Shaping a nanobody against a nucleotidyltransferase domain

The starting design is a 117-residue nanobody that sits against a mostly helical patch of its target, a nucleotidyltransferase domain-containing protein from Gammaproteobacteria. All structures and binding outcomes here are computed, not measured.

Target sequence: MTQQEIIQQLKSLAANAPELVVMWLYGSRARNTAHPKSDYDLAVAFDKPLQDVLDNRLRPEVLAIKWQEMLDVDISILDINIAPLPIAMVVVEDDTPLYGRDTVRRYKEEQRIMSMWELDYQYGRQQNA

Starting design: QVQLQESGGGLVQPGGSLRLSCAASGSISGFLLLGWYRQAPGKQRELVAAILLNGRPAYADSVKGRFTISRDNAKNTVYLQMNSLKPEDTAVYYCTALEREDDETYWGQGTQVTVSS

Here is the predicted structure of the unmutated complex.
């Protein structure tokens, strides 16, 4: 499959996953610097966190394994609400949403990440100046 | 439909070890996740260990370094090796499996682990 065909399949899979409300592409595939065997790096927003801490941590990884088996390409998925801030900021900077059934949720997550990044950056400069 | 049956629970002193087994009635090689929940009296179930389809294990922070999950696909069995057991590990332990195709989760009936001096 071509990259465009894979991306169409990923959009379809996200649309058929009722717990997903937003999905972004990031990394080399979003920046068009990928080689043929590069991962598809995805970030997602789920509608609700799971109550169990370990379940919640594993949910994106389980989903990635499922989709990797279906599409036969390397896939990684992170949950935007638990991702480390530097990685979450890459997702925002790459600005490549693939799927969204809740535009308000996408805006809220992107604003949250940008606000936290700006605060962390200002604090770090004050501490290390 | 797959049935799961746990064994290996029991009474053990603090610092001791137990090995739990979960025998499946069918192939486990296709499950997205195989794992162990536990539930202490009056508490919610918590996932303590899981092994994913790609073979990667994951652990709750409370058991990391003490528990080891593994699987034997030829025997359709998942194991939980529990070392350095503490009274806080006292619970009913349930085997769980998440099926790839239907997203169905299967549960065993549970095995009691009691850590008491």

Numbering is sequential along each chain, not by an antibody scheme. The binder's CDR2 gathers L52, L53 and N54 around target I65, while CDR1's L32 rests on target V62 and K66. Framework residues Y37 and L47 meet target D55. Salt bridges join binder R56, D61, R100 and D103 to target E61, R57, E69 and K66, respectively. Each design modifies the running best, initially this one.

Does L33->Q/R100->F improve predicted binding, or is it a liability?

Result: It's a major liability. Binder L33 in CDR1 grazes target L58 and V62, and R100 in CDR3 pairs with target E69. The substitutions add polarity at one site and remove charge at the other, but the variant has no reliable placement to show which matters.

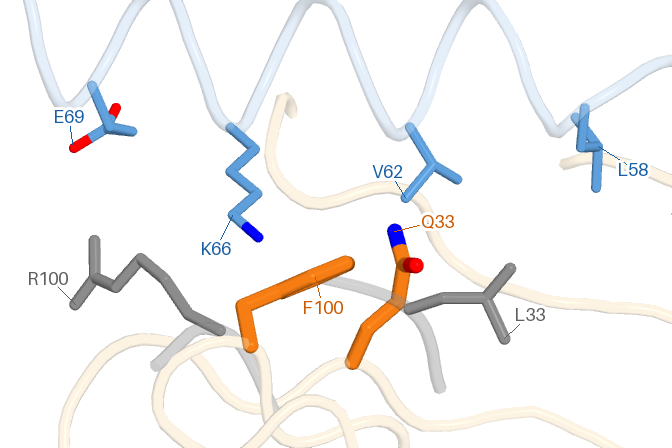
L33->Q/R100->F is overlaid on the earlier pose near target L58, V62, K66 and E69, with old side chains gray, new ones orange and target residues blue. These views use one predicted model apiece and draw its polar contacts as dashes; the text counts only contacts that most of the models share.

Does L33->Q/D103->S reduce the binder's modelled hold on the target?

Result: Yes, the hold is greatly reduced. Glutamine again puts an amide near hydrophobic target residues, and serine cannot keep the salt bridge from CDR3's D103 to target K66. The new contacts are uncertain.

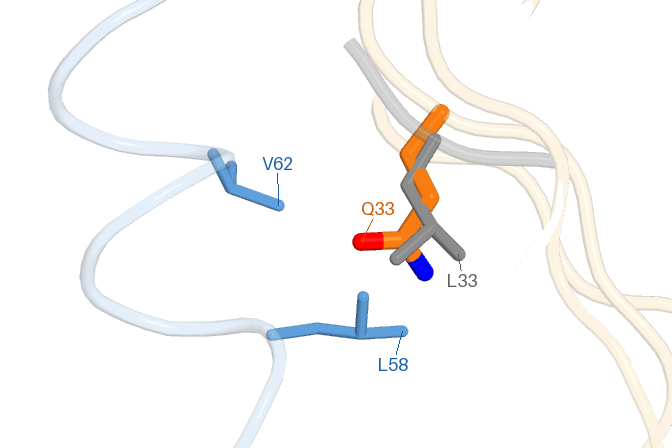
L33->Q is laid onto the earlier pose beside target L58 and V62.

Is N54->M/Y59->M an upgrade over the running best for predicted binding?

Result: No, it's a steep downgrade. In CDR2, N54 lies against target I65 and Y59 makes a backbone hydrogen bond with target R57. Methionine could in principle preserve both, so these contacts don't explain why the variant fails to dock convincingly.

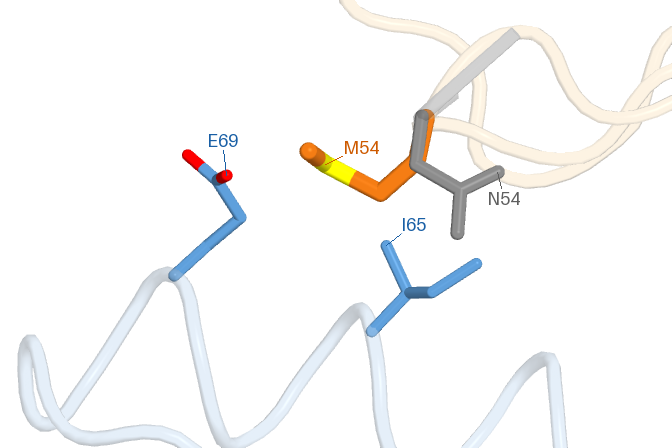
N54->M is shown on the earlier pose with target I65 and E69.

Is the L33->Q/R100->M design expected to bind less or more avidly than the running best?

Result: Far less avidly. Methionine lacks the charge that pairs binder R100 with target E69, and no dependable complex emerges. Glutamine at binder position 33 has now fared badly with three different partners, which makes it a suspect.

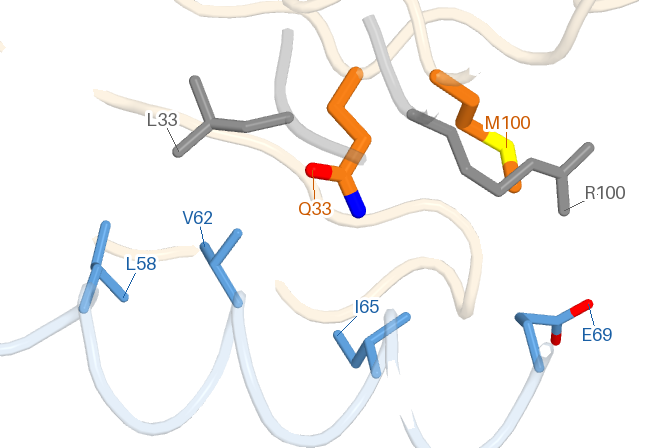
L33->Q/R100->M is superimposed on the earlier pose near target L58, V62, I65 and E69.

Is N54->K/Y59->R a predicted improvement over the running best?

Result: No, it's a long step backward. Two positive charges enter CDR2, at positions that touch target I65 and R57 in the running best. Repulsion from that target arginine is possible, but the placement is too uncertain to tell.

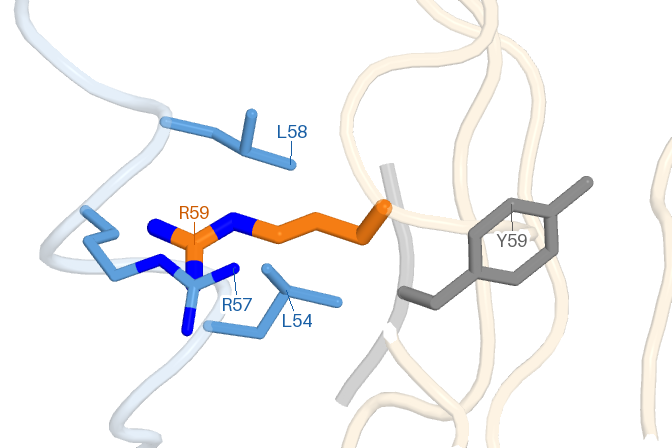
Y59->R is overlaid on the earlier pose with target L54, R57 and L58.

Is the R56->K/D103->Y design predicted to bind more strongly?

Result: No, it appears to bind much more weakly. Lysine keeps the charge with which CDR2's R56 engages target E61, though with shorter reach, while tyrosine gives up the salt bridge to target K66. Without a trustworthy pose, neither can be singled out.

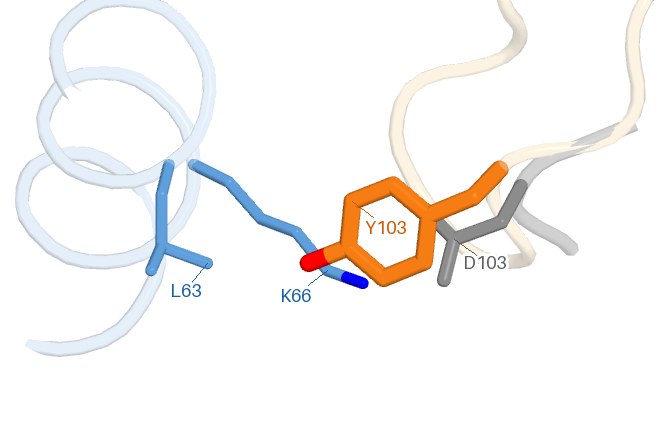
D103->Y is laid onto the earlier pose beside target L63 and K66.

Does R56->N/A58->W improve modelled binding, or is it a liability?

Result: It's a serious liability. Asparagine removes the charge facing target E61, and tryptophan replaces a tiny CDR2 alanine tucked against target L58. Crowding is a reasonable inference, although the variant finds no clear binding position.

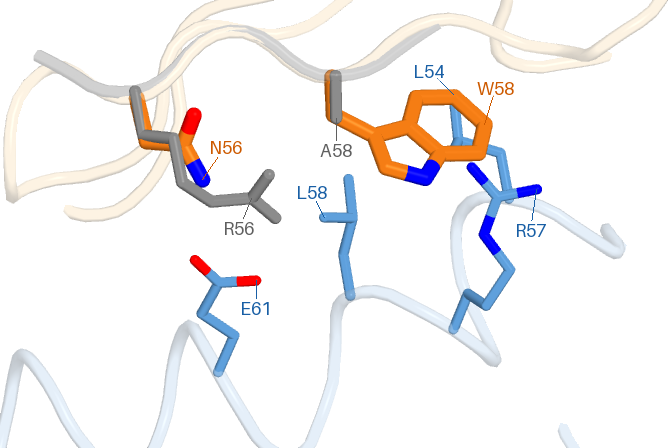
R56->N/A58->W is shown on the earlier pose among target L54, R57, L58 and E61.

Does Y59->R/D103->E reduce the binder's predicted hold?

Result: Yes, the hold is sharply reduced. Arginine need not break the backbone bond to target R57, and glutamate retains the negative charge facing target K66. The old contacts offer little explanation, and the new ones cannot be read reliably.

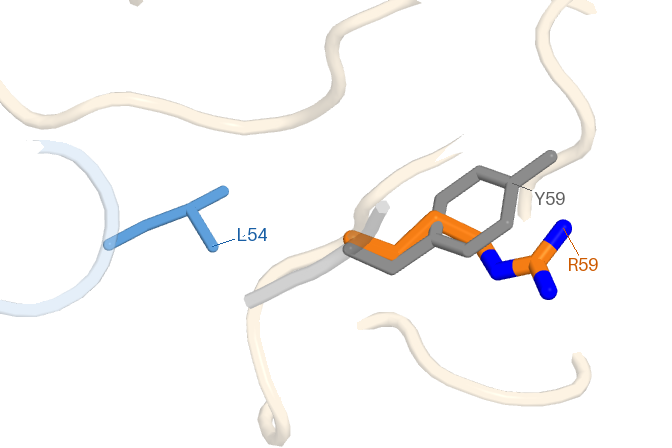
Y59->R is superimposed on the earlier pose next to target L54.

Is R100->F/D103->S an upgrade for computed binding?

Result: Yes, it's a large upgrade, and it becomes the running best. Binder F100 trades the salt bridge with target E69 for packing against K66, E69 and M70, plus a backbone hydrogen bond to K66. Binder S103 only brushes target K66, while binder R56 gains packing against target E61.

A ring lying across methionine and the carbon stems of charged side chains may be worth more than two salt bridges competing with water. Both substitutions fared badly alongside L33->Q, which further implicates that glutamine.

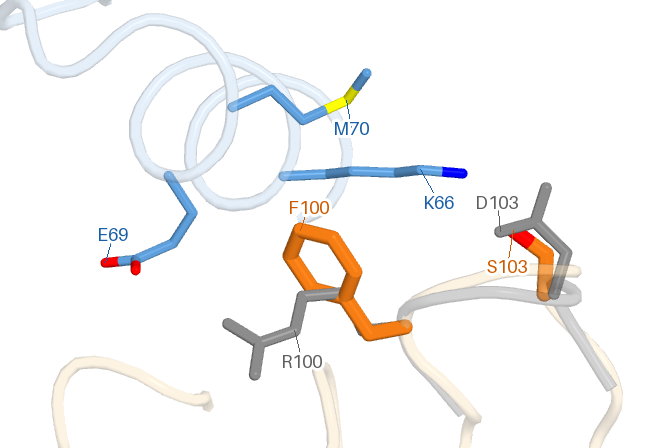
R100->F/D103->S is shown with target K66, E69 and M70.

Is the L33->F/L53->K design expected to bind less or more avidly than the running best?

Result: Much less avidly. A rigid ring replaces the binder leucine skimming target L58 and V62, and lysine replaces the CDR2 leucine resting on target I65 and E69. Lysine might suit that glutamate, but no credible pose shows such a pairing.

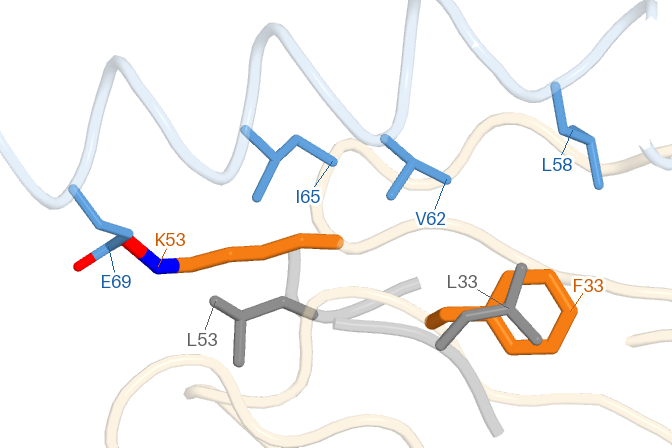
L33->F/L53->K is shown with target L58, V62, I65 and E69.

Is L33->Y/L98->I an improvement in modelled binding?

Result: No, it's a big step backward. Binder Y33 only grazes target D55 and V62, and I98 in CDR3 loses leucine's light touch on V62. Elsewhere, binder F100 loses its backbone bond to target K66 and its packing on M70, while binder K64 approaches the like-charged target R57. Such scattered changes suggest that the whole binder shifts.

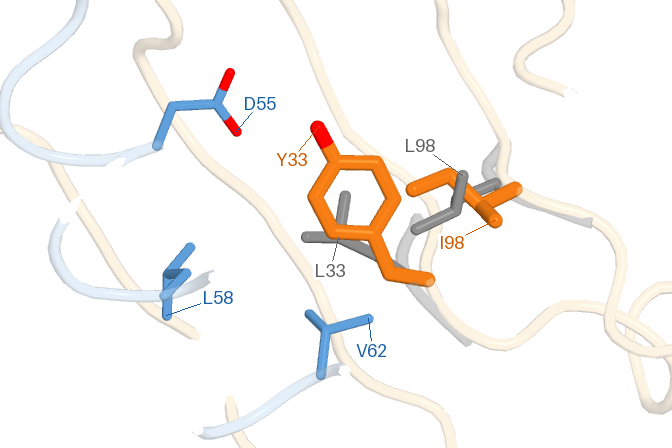
L33->Y/L98->I appears beside target D55, L58 and V62.

Is the R56->N/Y59->N design predicted to bind more strongly?

Result: No, it appears comparable, and it is not carried forward. Binder N56 replaces the salt bridge to target E61 with a hydrogen bond, and binder N59 keeps the backbone bond to target R57. Neither the charge nor the ring seems essential here, which hints that tryptophan was the trouble in R56->N/A58->W.

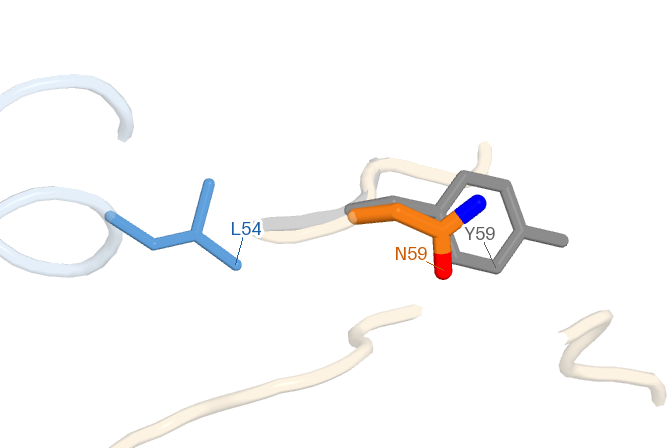
Y59->N appears with target L54.

Does L52->R/N54->S improve predicted binding, or is it a liability?

Result: It's a severe liability. In the running best, binder L52 lies against target E61 and I65, with binder N54 also on I65. A charged arginine and a shorter serine may undo this cover over a hydrophobic residue, though the variant's placement is unresolved.

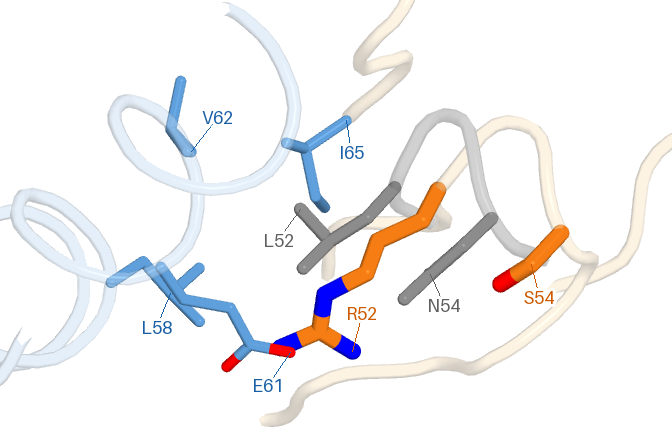
L52->R/N54->S is overlaid on the earlier pose near target L58, E61, V62 and I65.

Does L53->R/S103->Y reduce the binder's computed hold?

Result: No, the hold is about the same, and the running best stays. Binder R53 keeps leucine's contact with target I65 and forms a salt bridge with E69. Binder Y103 presses against target K66, to which binder E101 gains a backbone hydrogen bond. The cost of taking polar groups out of water may offset these additions.

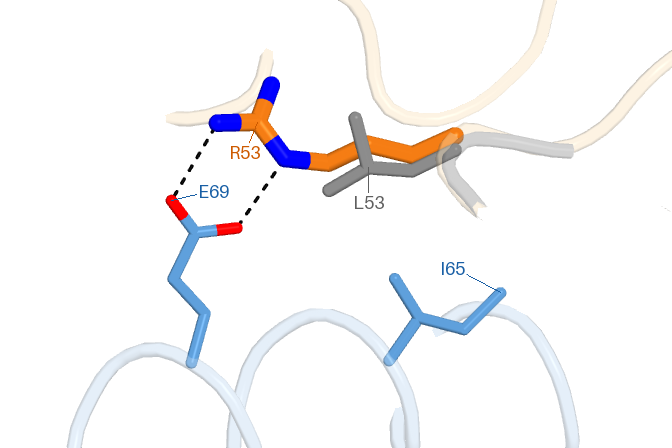
L53->R is shown beside target I65 and E69.

Is R56->H/A58->I an upgrade for predicted binding?

Result: No, it's a heavy downgrade. Histidine, shorter and mostly uncharged, is unlikely to keep the salt bridge to target E61, and isoleucine adds branched bulk facing target L58. No reliable pose results, but this second setback on enlarging binder A58 suggests that space there is tight.

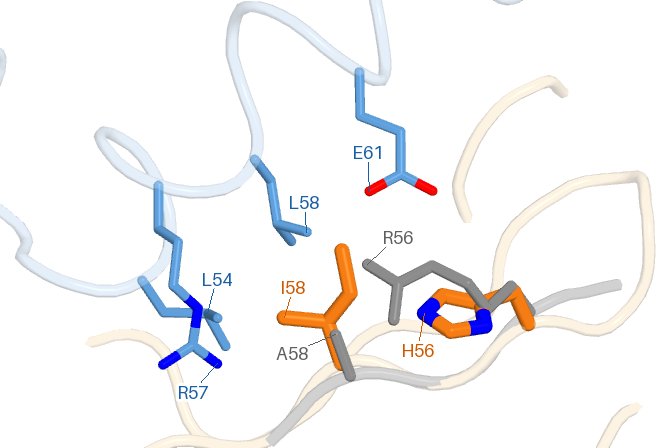
R56->H/A58->I is laid onto the earlier pose among target L54, R57, L58 and E61.

Is the L33->R/P57->R design expected to bind less or more avidly than the running best?

Result: More avidly, and it becomes the running best. Where leucine only skimmed target L58 and V62, binder R33 forms a salt bridge with target D55. Arginine offers flexible reach and a positive charge that glutamine, phenylalanine and tyrosine lack. Binder position 57 in CDR2 makes no lasting target contact before or after, but removing proline could alter the loop, so the gain belongs to the pair.

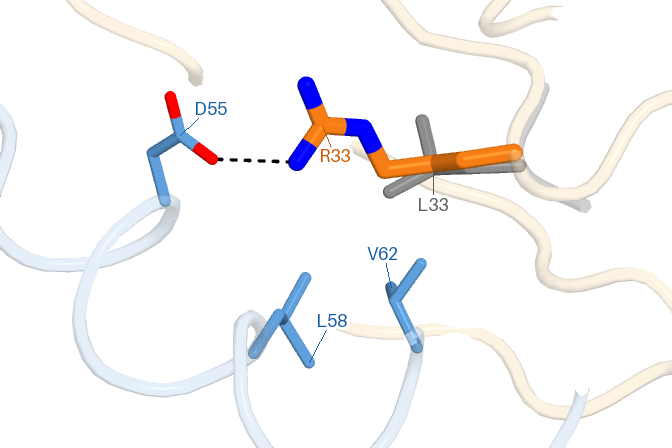
L33->R appears with target D55, L58 and V62.

Is L53->H/R56->Y a predicted improvement over the running best?

Result: No, it's a step backward. Binder H53 stays on target I65 but loses E69, and binder Y56 leans on target L58 instead of pairing with E61. Binder L32 picks up target I65, while binder F100 slips off target M70. The lost contacts plausibly outweigh the new ones.

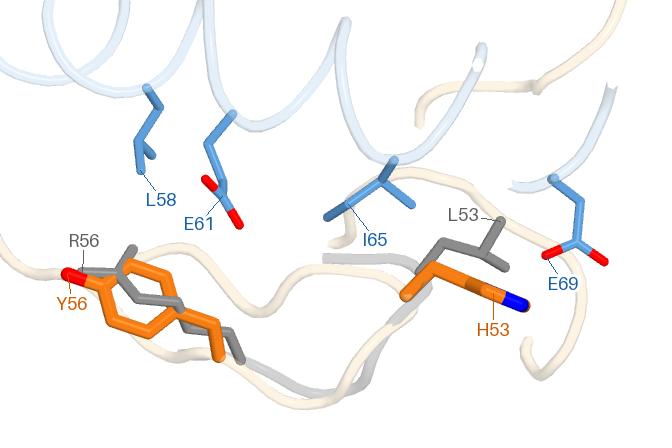
L53->H/R56->Y is shown among target L58, E61, I65 and E69.

The best design overall carries L33->R/P57->R/R100->F/D103->S. It is predicted to bind far better than the starting design, and its interface is modelled with confidence.

Final design: QVQLQESGGGLVQPGGSLRLSCAASGSISGFLRLGWYRQAPGKQRELVAAILLNGRRAYADSVKGRFTISRDNAKNTVYLQMNSLKPEDTAVYYCTALEFEDSETYWGQGTQVTVSS

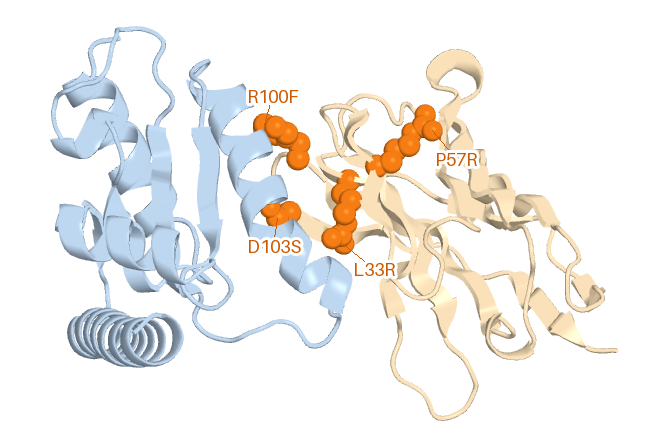
The whole final complex shows the target in pale blue and the binder in pale orange, with side chains that differ from the start as orange spheres.

The predictions favor a binder that covers this target's exposed hydrophobic side chains and supplies polar partners around them. Binder L32 covers target V62 and K66, binder L52, L53 and N54 surround target I65, and the small binder A58 fits against target L58. The framework contributes too: L47 rests on target L54 and D55 and makes a backbone bond to D52, while Y37 hydrogen-bonds to target D55.

In CDR3, the favored combination is an aromatic F100 reaching target M70 with a small, polar S103. In the final model, that serine hydrogen-bonds to target K66, alongside backbone bonds from binder F100 and E101. In CDR1, a long, positive side chain at position 33 facing target D55 is favored, though it was tested only with P57->R. Binder position 56 appears to want a polar partner for target E61, either arginine or, in one pairing, asparagine. Binder position 53 can accept arginine, alongside S103->Y, while still touching target I65 and E69.

The predictions argue against glutamine or aromatic rings at binder position 33, bulk at 58, and arginine at 52 or 59, with the caution that each was tried only in a pair. They also give no reason to collect salt bridges for their own sake: adding one can leave predicted binding unchanged, and the largest gain comes when two give way to broader packing.